Edits to a nanobody directed at a bacterial ASCH domain protein

The target was a bacterial ASCH domain-containing protein, possibly represented by a single domain. Its modelled site lay in loops bearing aromatic and basic side chains. All structures and binding effects described here came from computation rather than measurement.

Target sequence: MKTTNTSARERPILFSAPMVRAILNGTKTQTRRLVKLNMAGRVQRGAAKQWHIADPDAVAACPYGQPGDRLWVRETFIASRGYDELPPTKFGNKPLWYVADGEPDKARWWHLSDRRRPAIHMPRWACRIVLEVTGVRVERLQGISDADAGAEGVDRTNTSVAGYARERFRRLWASTGGDWDANPWVWAVEFKRLDTSARRGEG

Starting binder, a 117-residue nanobody: EVQLVESGGGLVQPGRSLTLSCAASGSPSGLYGSGWYRQAPGKQRELVAAIYGGVTYYADSVKGRFTISRDNAKNSIYLQMNSLRPEDTALYYCARIALTPGGRDYWGQGTQVTVSS

Here is the predicted structure of the unmutated complex.
Amino acid sequence: MKTTNTSARERPILFSAPMVRAILNGTKTQTRRLVKLNMAGRVQRGAAKQWHIADPDAVAACPYGQPGDRLWVRETFIASRGYDELPPTKFGNKPLWYVADGEPDKARWWHLSDRRRPAIHMPRWACRIVLEVTGVRVERLQGISDADAGAEGVDRTNTSVAGYARERFRRLWASTGGDWDANPWVWAVEFKRLDTSARRGEG
Amino acid sequence: EVQLVESGGGLVQPGRSLTLSCAASGSPSGLYGSGWYRQAPGKQRELVAAIYGGVTYYADSVKGRFTISRDNAKNSIYLQMNSLRPEDTALYYCARIALTPGGRDYWGQGTQVTVSS
């Protein structure tokens, strides 16, 4: 369904370095995040509007937005050691190394700190990846198909084992502290990467 | 574009000093670091010293003996080389290295330093 939302929103979203790599190489086009339910089993949007989680309209409560909205990716990064005493908001628009890109070439990146800065401290000026939300679903975690698990960016190269990607996703979920056996409700957010060259603030 | 011209190389005895200079004609747009690299015959080019802002880097083999500095008014960088050893013999290159994706690096022609009795 196409909307004419002239108030499209941009919101932050955190990804680990492996998930950022999967976004950059095109294998990750979905992410699943826990639904927070109140004591009555409902989700809220503002003070007045609530839905039972099984209501199809509950997607309106998704904190990551609706189709057409944007997400700016926060990821772990490293700055010059000359800035070790400053928060990123105080030194702005300086060279950064994104941990997702692997080990920096010392012939070019000699000035980098040993200090990794966590994704939650990444300001907007440092963002290089912007996503457009293309779909939102509410579903049970364990209902993920093998195809959707592959779209989460996990290894799907072993095609001789049924459910291989789904099992890799279960391991990923557990490795981040999630409880797979609880089979919680999740927001399944679909997205595509936008051209980020206009958003880097370089030059 | 940016052109880099090194000077100050030569033949010196072990234990002596040299100062290399690198003058730039212009400034590249974008974020750049400056450095000295060297390449001895049959070896890979290696980073010797570099500077970005107030941060410096030195290869372990030259720490305590070499000092990089920058003079922004003259658009120049320098390498003070003290206590020279025969293993410092190499062709020394000045460089401006892009700190952004897709940026072009700029290299000088090199100046020869030979440390020999």

Numbering ran sequentially along each chain, without an antibody scheme. In each round, a script edited the incumbent, the best design so far. Edits are given in binder numbering, and CDR1 to CDR3 denote its complementarity-determining loops.

1. Round 1 introduced p.Thr56Phe + p.Asp105Lys. In CDR2, Thr56 had made a backbone hydrogen bond to target Arg81; in CDR3, Asp105 had formed a salt bridge with target Arg108. Owing to these edits, the complex was predicted to weaken. No reliable binding geometry emerged, but lysine plausibly replaced attraction to Arg108 with repulsion.

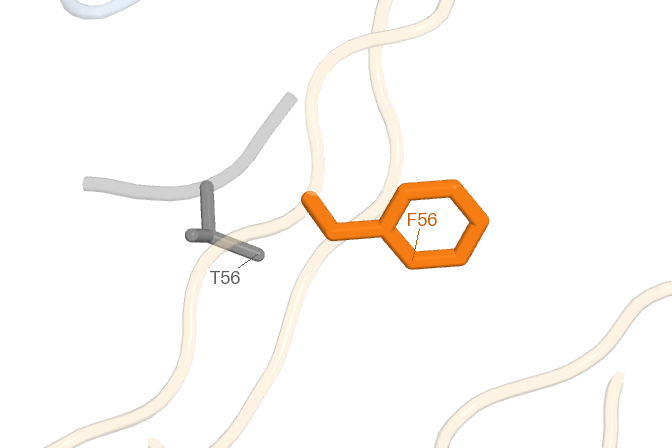
The p.Thr56Phe edit, old side chain gray and new orange, with no target residue (blue in other close-ups) near enough to draw. Only one of the repeated predictions is pictured each time, with dashes for its possible hydrogen bonds; the text counts only contacts that most of the models share.

2. The edits p.Ser34Asn + p.Tyr52His replaced a CDR1 serine lacking persistent target contact and a CDR2 tyrosine resting against target Pro95 and Trp110. Against the incumbent, they were predicted to yield a poorer binder. Its placement was uncertain; the smaller, more polar histidine may have covered those rings less well.

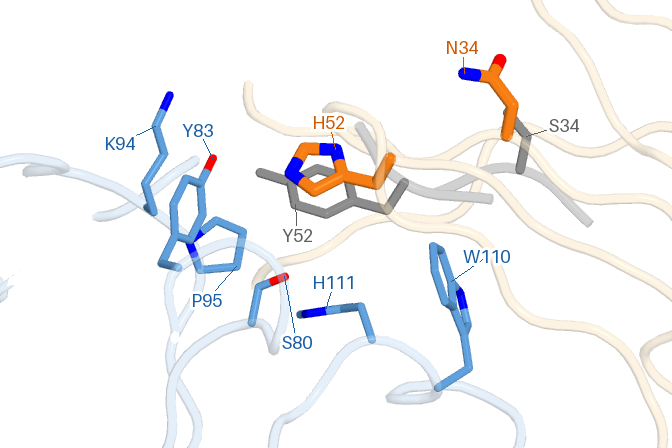
The p.Ser34Asn + p.Tyr52His edits near target Pro95, Trp110 and His111.

3. In CDR2, p.Tyr52Leu + p.Tyr57Phe changed tyrosines that lay against target Trp110, with Tyr52 also meeting Pro95. With this pair, the nanobody ended up with worse predicted binding. Contacts could not be assigned, so losing the ring at 52 could not be separated from losing the hydroxyl at 57.

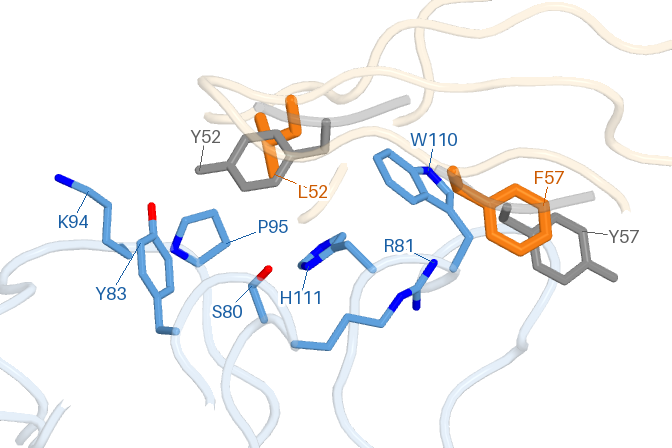
The p.Tyr52Leu + p.Tyr57Phe edits near target Arg81, Pro95 and Trp110.

4. Round 4 made p.Val55Asp + p.Ile97Trp. Val55 in CDR2 had contacted target Arg81 and His111, and Ile97 in CDR3 target Arg108. When both were replaced, predicted binding went down. The arrangement was unresolved, but aspartate may have sacrificed nonpolar packing, and tryptophan may have been too bulky.

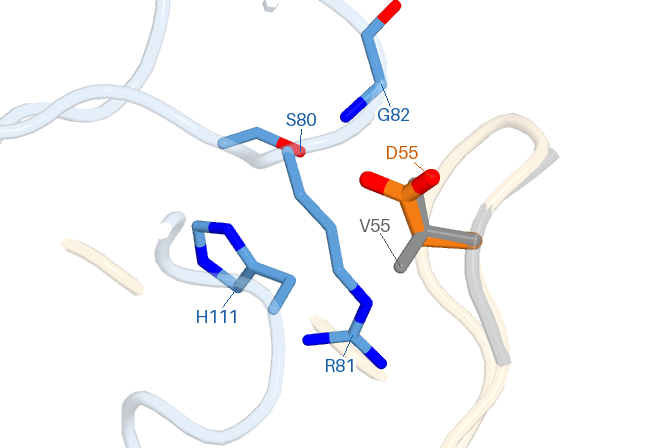
The p.Val55Asp edit, superimposed on the incumbent's pose, near target Arg81 and His111.

5. The pair p.Ser34Glu + p.Leu99Asp placed acids at Ser34, which had no steady partner, and CDR3 Leu99, which lay against target Pro95 and His111. As a result, the modelled complex weakened. No dependable structure was obtained, although burying a charge in place of leucine would probably be costly.

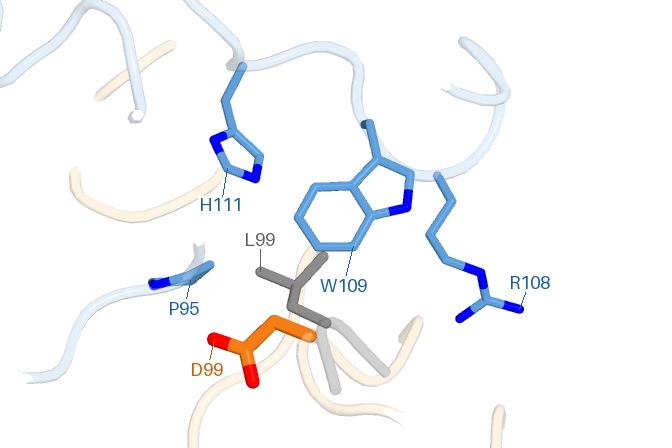
The p.Leu99Asp edit, superimposed on the incumbent's pose, near target Pro95, Trp109 and His111.

6. Round 6 introduced p.Gly30Asn + p.Thr100Ile. Gly30 in CDR1 had no persistent contact, while Thr100 in CDR3 touched target Glu202. Relative to the incumbent, the variant was predicted to bind better, and both edits were carried forward. Asn30 hydrogen-bonded to the target Asn93 backbone and Leu99 reached target Trp109, perhaps outweighing the loss of the Glu202 contact and Thr56's bond to target Arg81. Neither edit was tested alone.

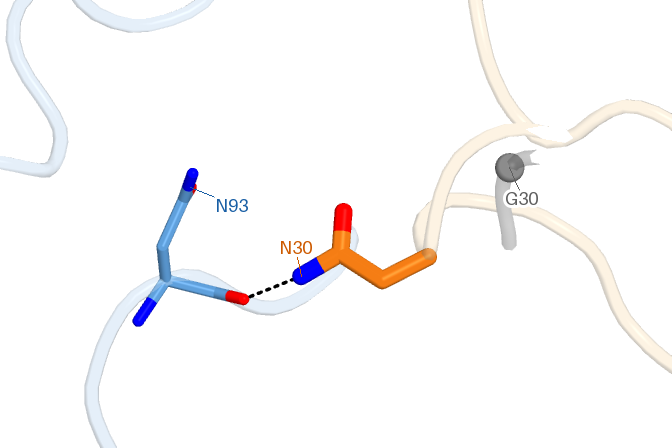
The p.Gly30Asn edit beside target Asn93.

7. The edits p.Tyr52Phe + p.Arg104Pro altered Tyr52, now against target Pro95 and His111, and CDR3 Arg104, which had no steady partner. Here the nanobody ended up with far worse predicted binding and could not be placed reliably. Either the missing hydroxyl or proline's constraint on the loop backbone might have been responsible.

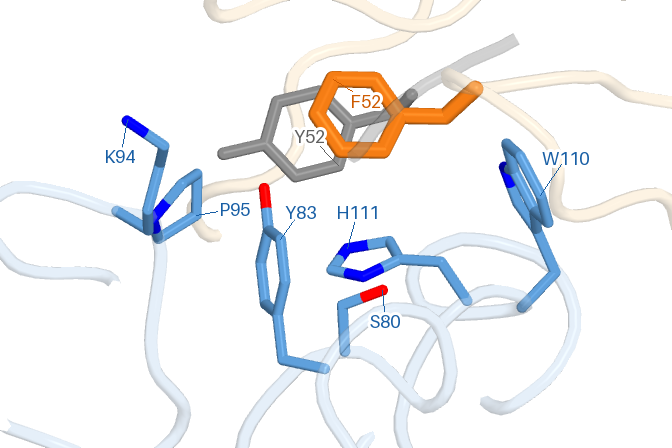
The p.Tyr52Phe edit near target Ser80, Pro95 and His111.

8. In CDR2, p.Tyr52Glu + p.Gly53Ile replaced the same tyrosine and a glycine that grazed target Ser80, Gly82 and Tyr83. When these edits were made, computed binding fell sharply. The geometry was undetermined; glutamate probably substituted poorly for aromatic packing, and isoleucine may have restricted the loop.

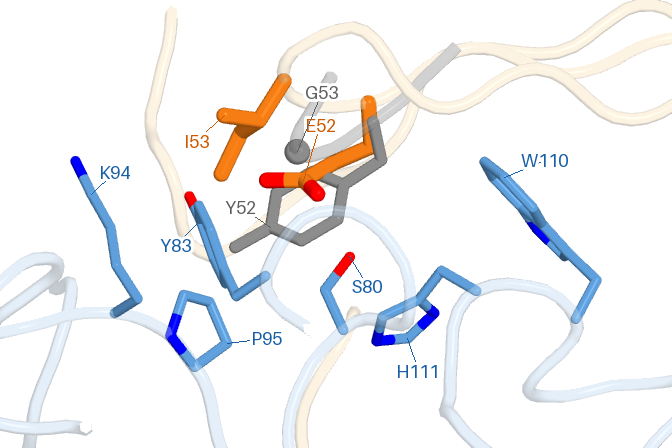
The p.Tyr52Glu + p.Gly53Ile edits near target Tyr83, Pro95 and His111.

9. Round 9 combined p.Gly53Leu + p.Thr56Tyr, at that glycine and a threonine then only brushing target Trp110. Owing to the pair, the predicted complex weakened. Leu53 merely grazed target Tyr83. Tyr56 restored the backbone bond to target Arg81 and Tyr52 regained Trp110, but Asn30 lost target Asn93 and Leu99 lost Trp109. This mixed exchange did not clearly explain the decline.

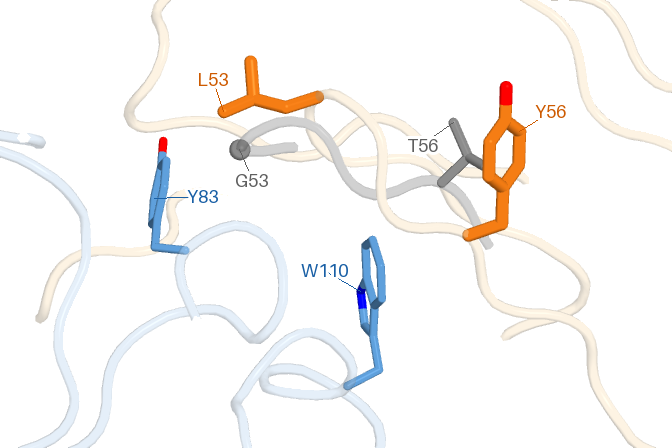
The p.Gly53Leu + p.Thr56Tyr edits with target Tyr83 and Trp110.

10. Next came p.Leu31Phe + p.Gly53Glu + p.Val55Ile. Leu31 in CDR1 had rested on target Lys94 and Pro95, Gly53 had skimmed the Tyr83 loop, and Val55 had met target Arg81 and Trp110. Against the incumbent, predicted binding was about unchanged, and the edits were not kept. Phe31 added target Asn93 and Arg200, Ile55 added target Gly82, and Glu53 formed a hydrogen bond to target Tyr83 and a salt bridge with Lys94. The contacts did not explain why this richer interface brought no gain.

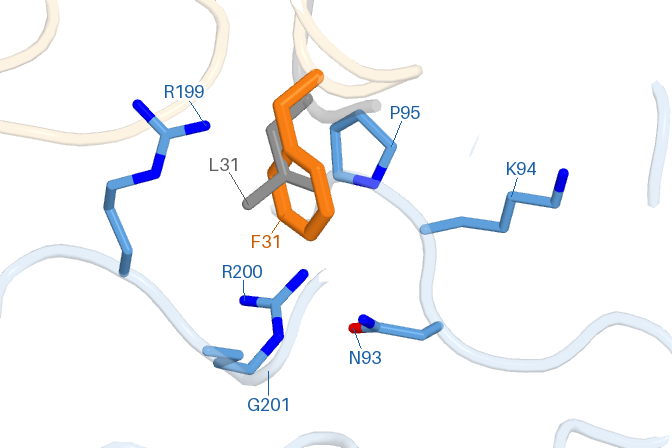
The p.Leu31Phe edit near target Asn93, Lys94, Pro95 and Arg200.

11. Round 11 made p.Tyr57Ser + p.Ile97Asp + p.Pro101Glu. Tyr57 had contacted target Trp110 and Ile97 target Arg108, while CDR3 Pro101 lacked a steady partner. With this combination, the nanobody ended up binding far worse in the prediction. No trustworthy arrangement emerged. Lost aromatic and aliphatic packing may have outweighed any attraction between the new acids and the basic site.

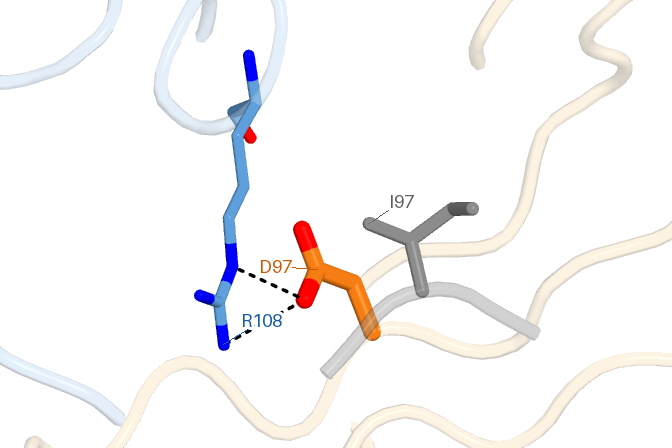
The p.Ile97Asp edit beside target Arg108.

12. The edits p.Gly53Glu + p.Ile97Leu + p.Arg104Lys changed the glycine near target Tyr83, the isoleucine against target Arg108 and an arginine without lasting contact. When they were made, predicted binding went up, and all were carried forward. Glu53 again bonded to target Tyr83 and Lys94, Leu97 stayed against Arg108, and Lys104 remained unengaged. Binder Tyr37 and Thr56 regained hydrogen bonds to target Ala107 and Arg81, respectively, and Tyr52 regained Trp110, although Asn30 lost its bond. Glutamate's charge pairing plausibly helped, but round 10 suggested that any benefit depended on the accompanying edits.

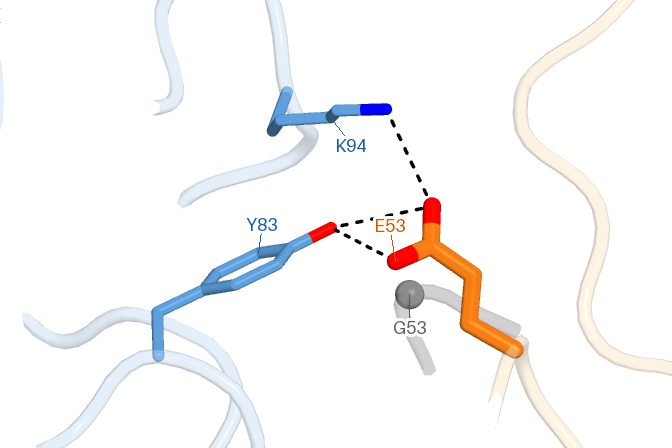
The p.Gly53Glu edit with target Tyr83 and Lys94.

13. Round 13 introduced p.Tyr52Phe + p.Leu99Phe. Both old residues had touched target Pro95 and His111, with Tyr52 also meeting Ser80 and Trp110, and Leu99 meeting Trp109. Owing to these edits, the modelled complex weakened greatly. Phe52 lost target Ser80, Phe99 added Trp110, and binder Tyr37 lost its hydrogen bond. Most packing survived, leaving the size of the decline unexplained; the missing hydroxyl or added bulk may have disturbed the fit.

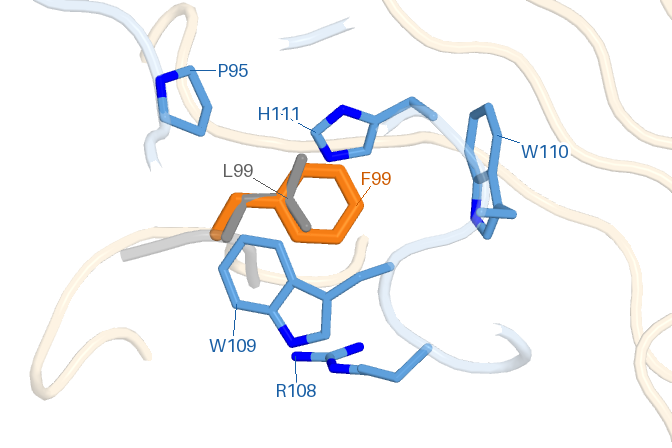
The p.Leu99Phe edit near target Pro95, Trp109, Trp110 and His111.

14. The pair p.Ala50His + p.Leu97Ile enlarged a CDR2 alanine lying against target Trp110 and reverted the residue contacting target Arg108. Compared with the incumbent, the variant was predicted to bind about equally well and was not retained. Both positions kept their partners; His50 also hydrogen-bonded to the target Ala107 backbone, and Ile97 reached Trp110. Binder Tyr37 lost its bond to Ala107, and Leu47 and Leu99 lost some packing, so gains and losses may have cancelled.

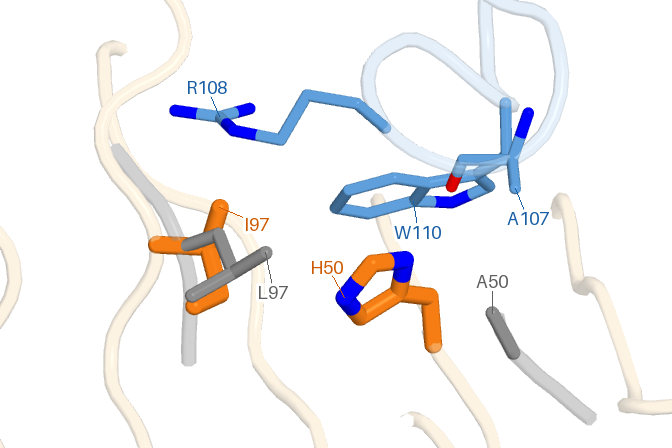
The p.Ala50His + p.Leu97Ile edits with target Ala107, Arg108 and Trp110.

15. Round 15 made p.Leu31Tyr + p.Ala98Ser. Leu31 had rested on target Pro95, and CDR3 Ala98 had made a backbone hydrogen bond to target Arg108. With these edits, the nanobody ended up with better predicted binding and became the incumbent. Tyr31 lay against target Lys94 and Pro95 and hydrogen-bonded to the Asn93 backbone, while Ser98 preserved the existing bond. A ring offering both packing and a hydroxyl was a plausible explanation, although the edits were not separated.

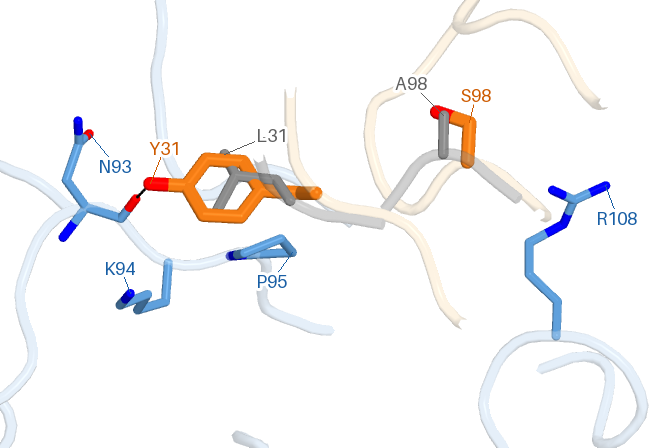
The p.Leu31Tyr + p.Ala98Ser edits with target Asn93, Lys94, Pro95 and Arg108.

16. The edits p.Tyr31Trp + p.Leu99Tyr + p.Asp105Tyr replaced that tyrosine, the leucine against target Pro95, Trp109 and His111, and the aspartate paired with target Arg108. When they were made, predicted binding dropped steeply. Contacts could not be established, but the salt bridge was no longer possible and the larger rings may have crowded the interface.

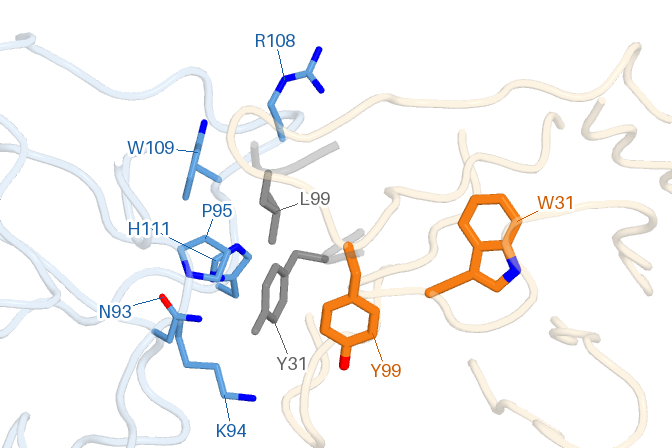
The p.Tyr31Trp + p.Leu99Tyr edits, superimposed on the incumbent's pose, near target Asn93, Pro95, Trp109 and His111.

The best design was that of round 15, carrying p.Gly30Asn + p.Leu31Tyr + p.Gly53Glu + p.Ile97Leu + p.Ala98Ser + p.Thr100Ile + p.Arg104Lys. It was predicted to bind far better than the starting nanobody, with a confidently modelled interface.

Final sequence: EVQLVESGGGLVQPGRSLTLSCAASGSPSNYYGSGWYRQAPGKQRELVAAIYEGVTYYADSVKGRFTISRDNAKNSIYLQMNSLRPEDTALYYCARLSLIPGGKDYWGQGTQVTVSS

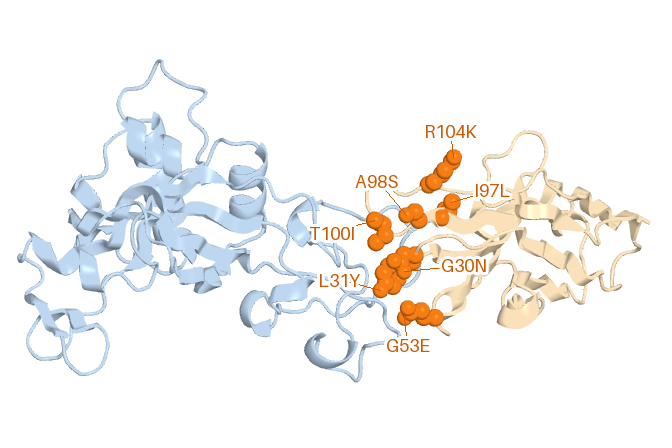
The final complex, with the target pale blue, the binder pale orange and side chains differing from the start as orange spheres.

Overall, the predictions favored a binder that packed closely around target Pro95, Trp109, Trp110 and His111. Binder Tyr52, Tyr57 and Leu99 supplied aromatic and aliphatic surface there, supported by Ala50 and framework Leu47. Target Arg108 was suited by leucine or isoleucine at binder position 97, a backbone hydrogen bond at 98 and aspartate at 105. Around this core, the favored binder had tyrosine at 31 along target Asn93 to Pro95, glutamate at 53 for target Tyr83 and Lys94, Val55 and Thr56 at target Arg81, and framework Tyr37 bonded to the target Ala107 backbone.

The predictions disfavored every variant that replaced binder Tyr52, Tyr57, Leu99 or Asp105, and those placing acids at the packing positions 52, 55, 97 or 99, despite the basic residues nearby. Because edits always came in combinations, each of these single-position preferences remained an inference.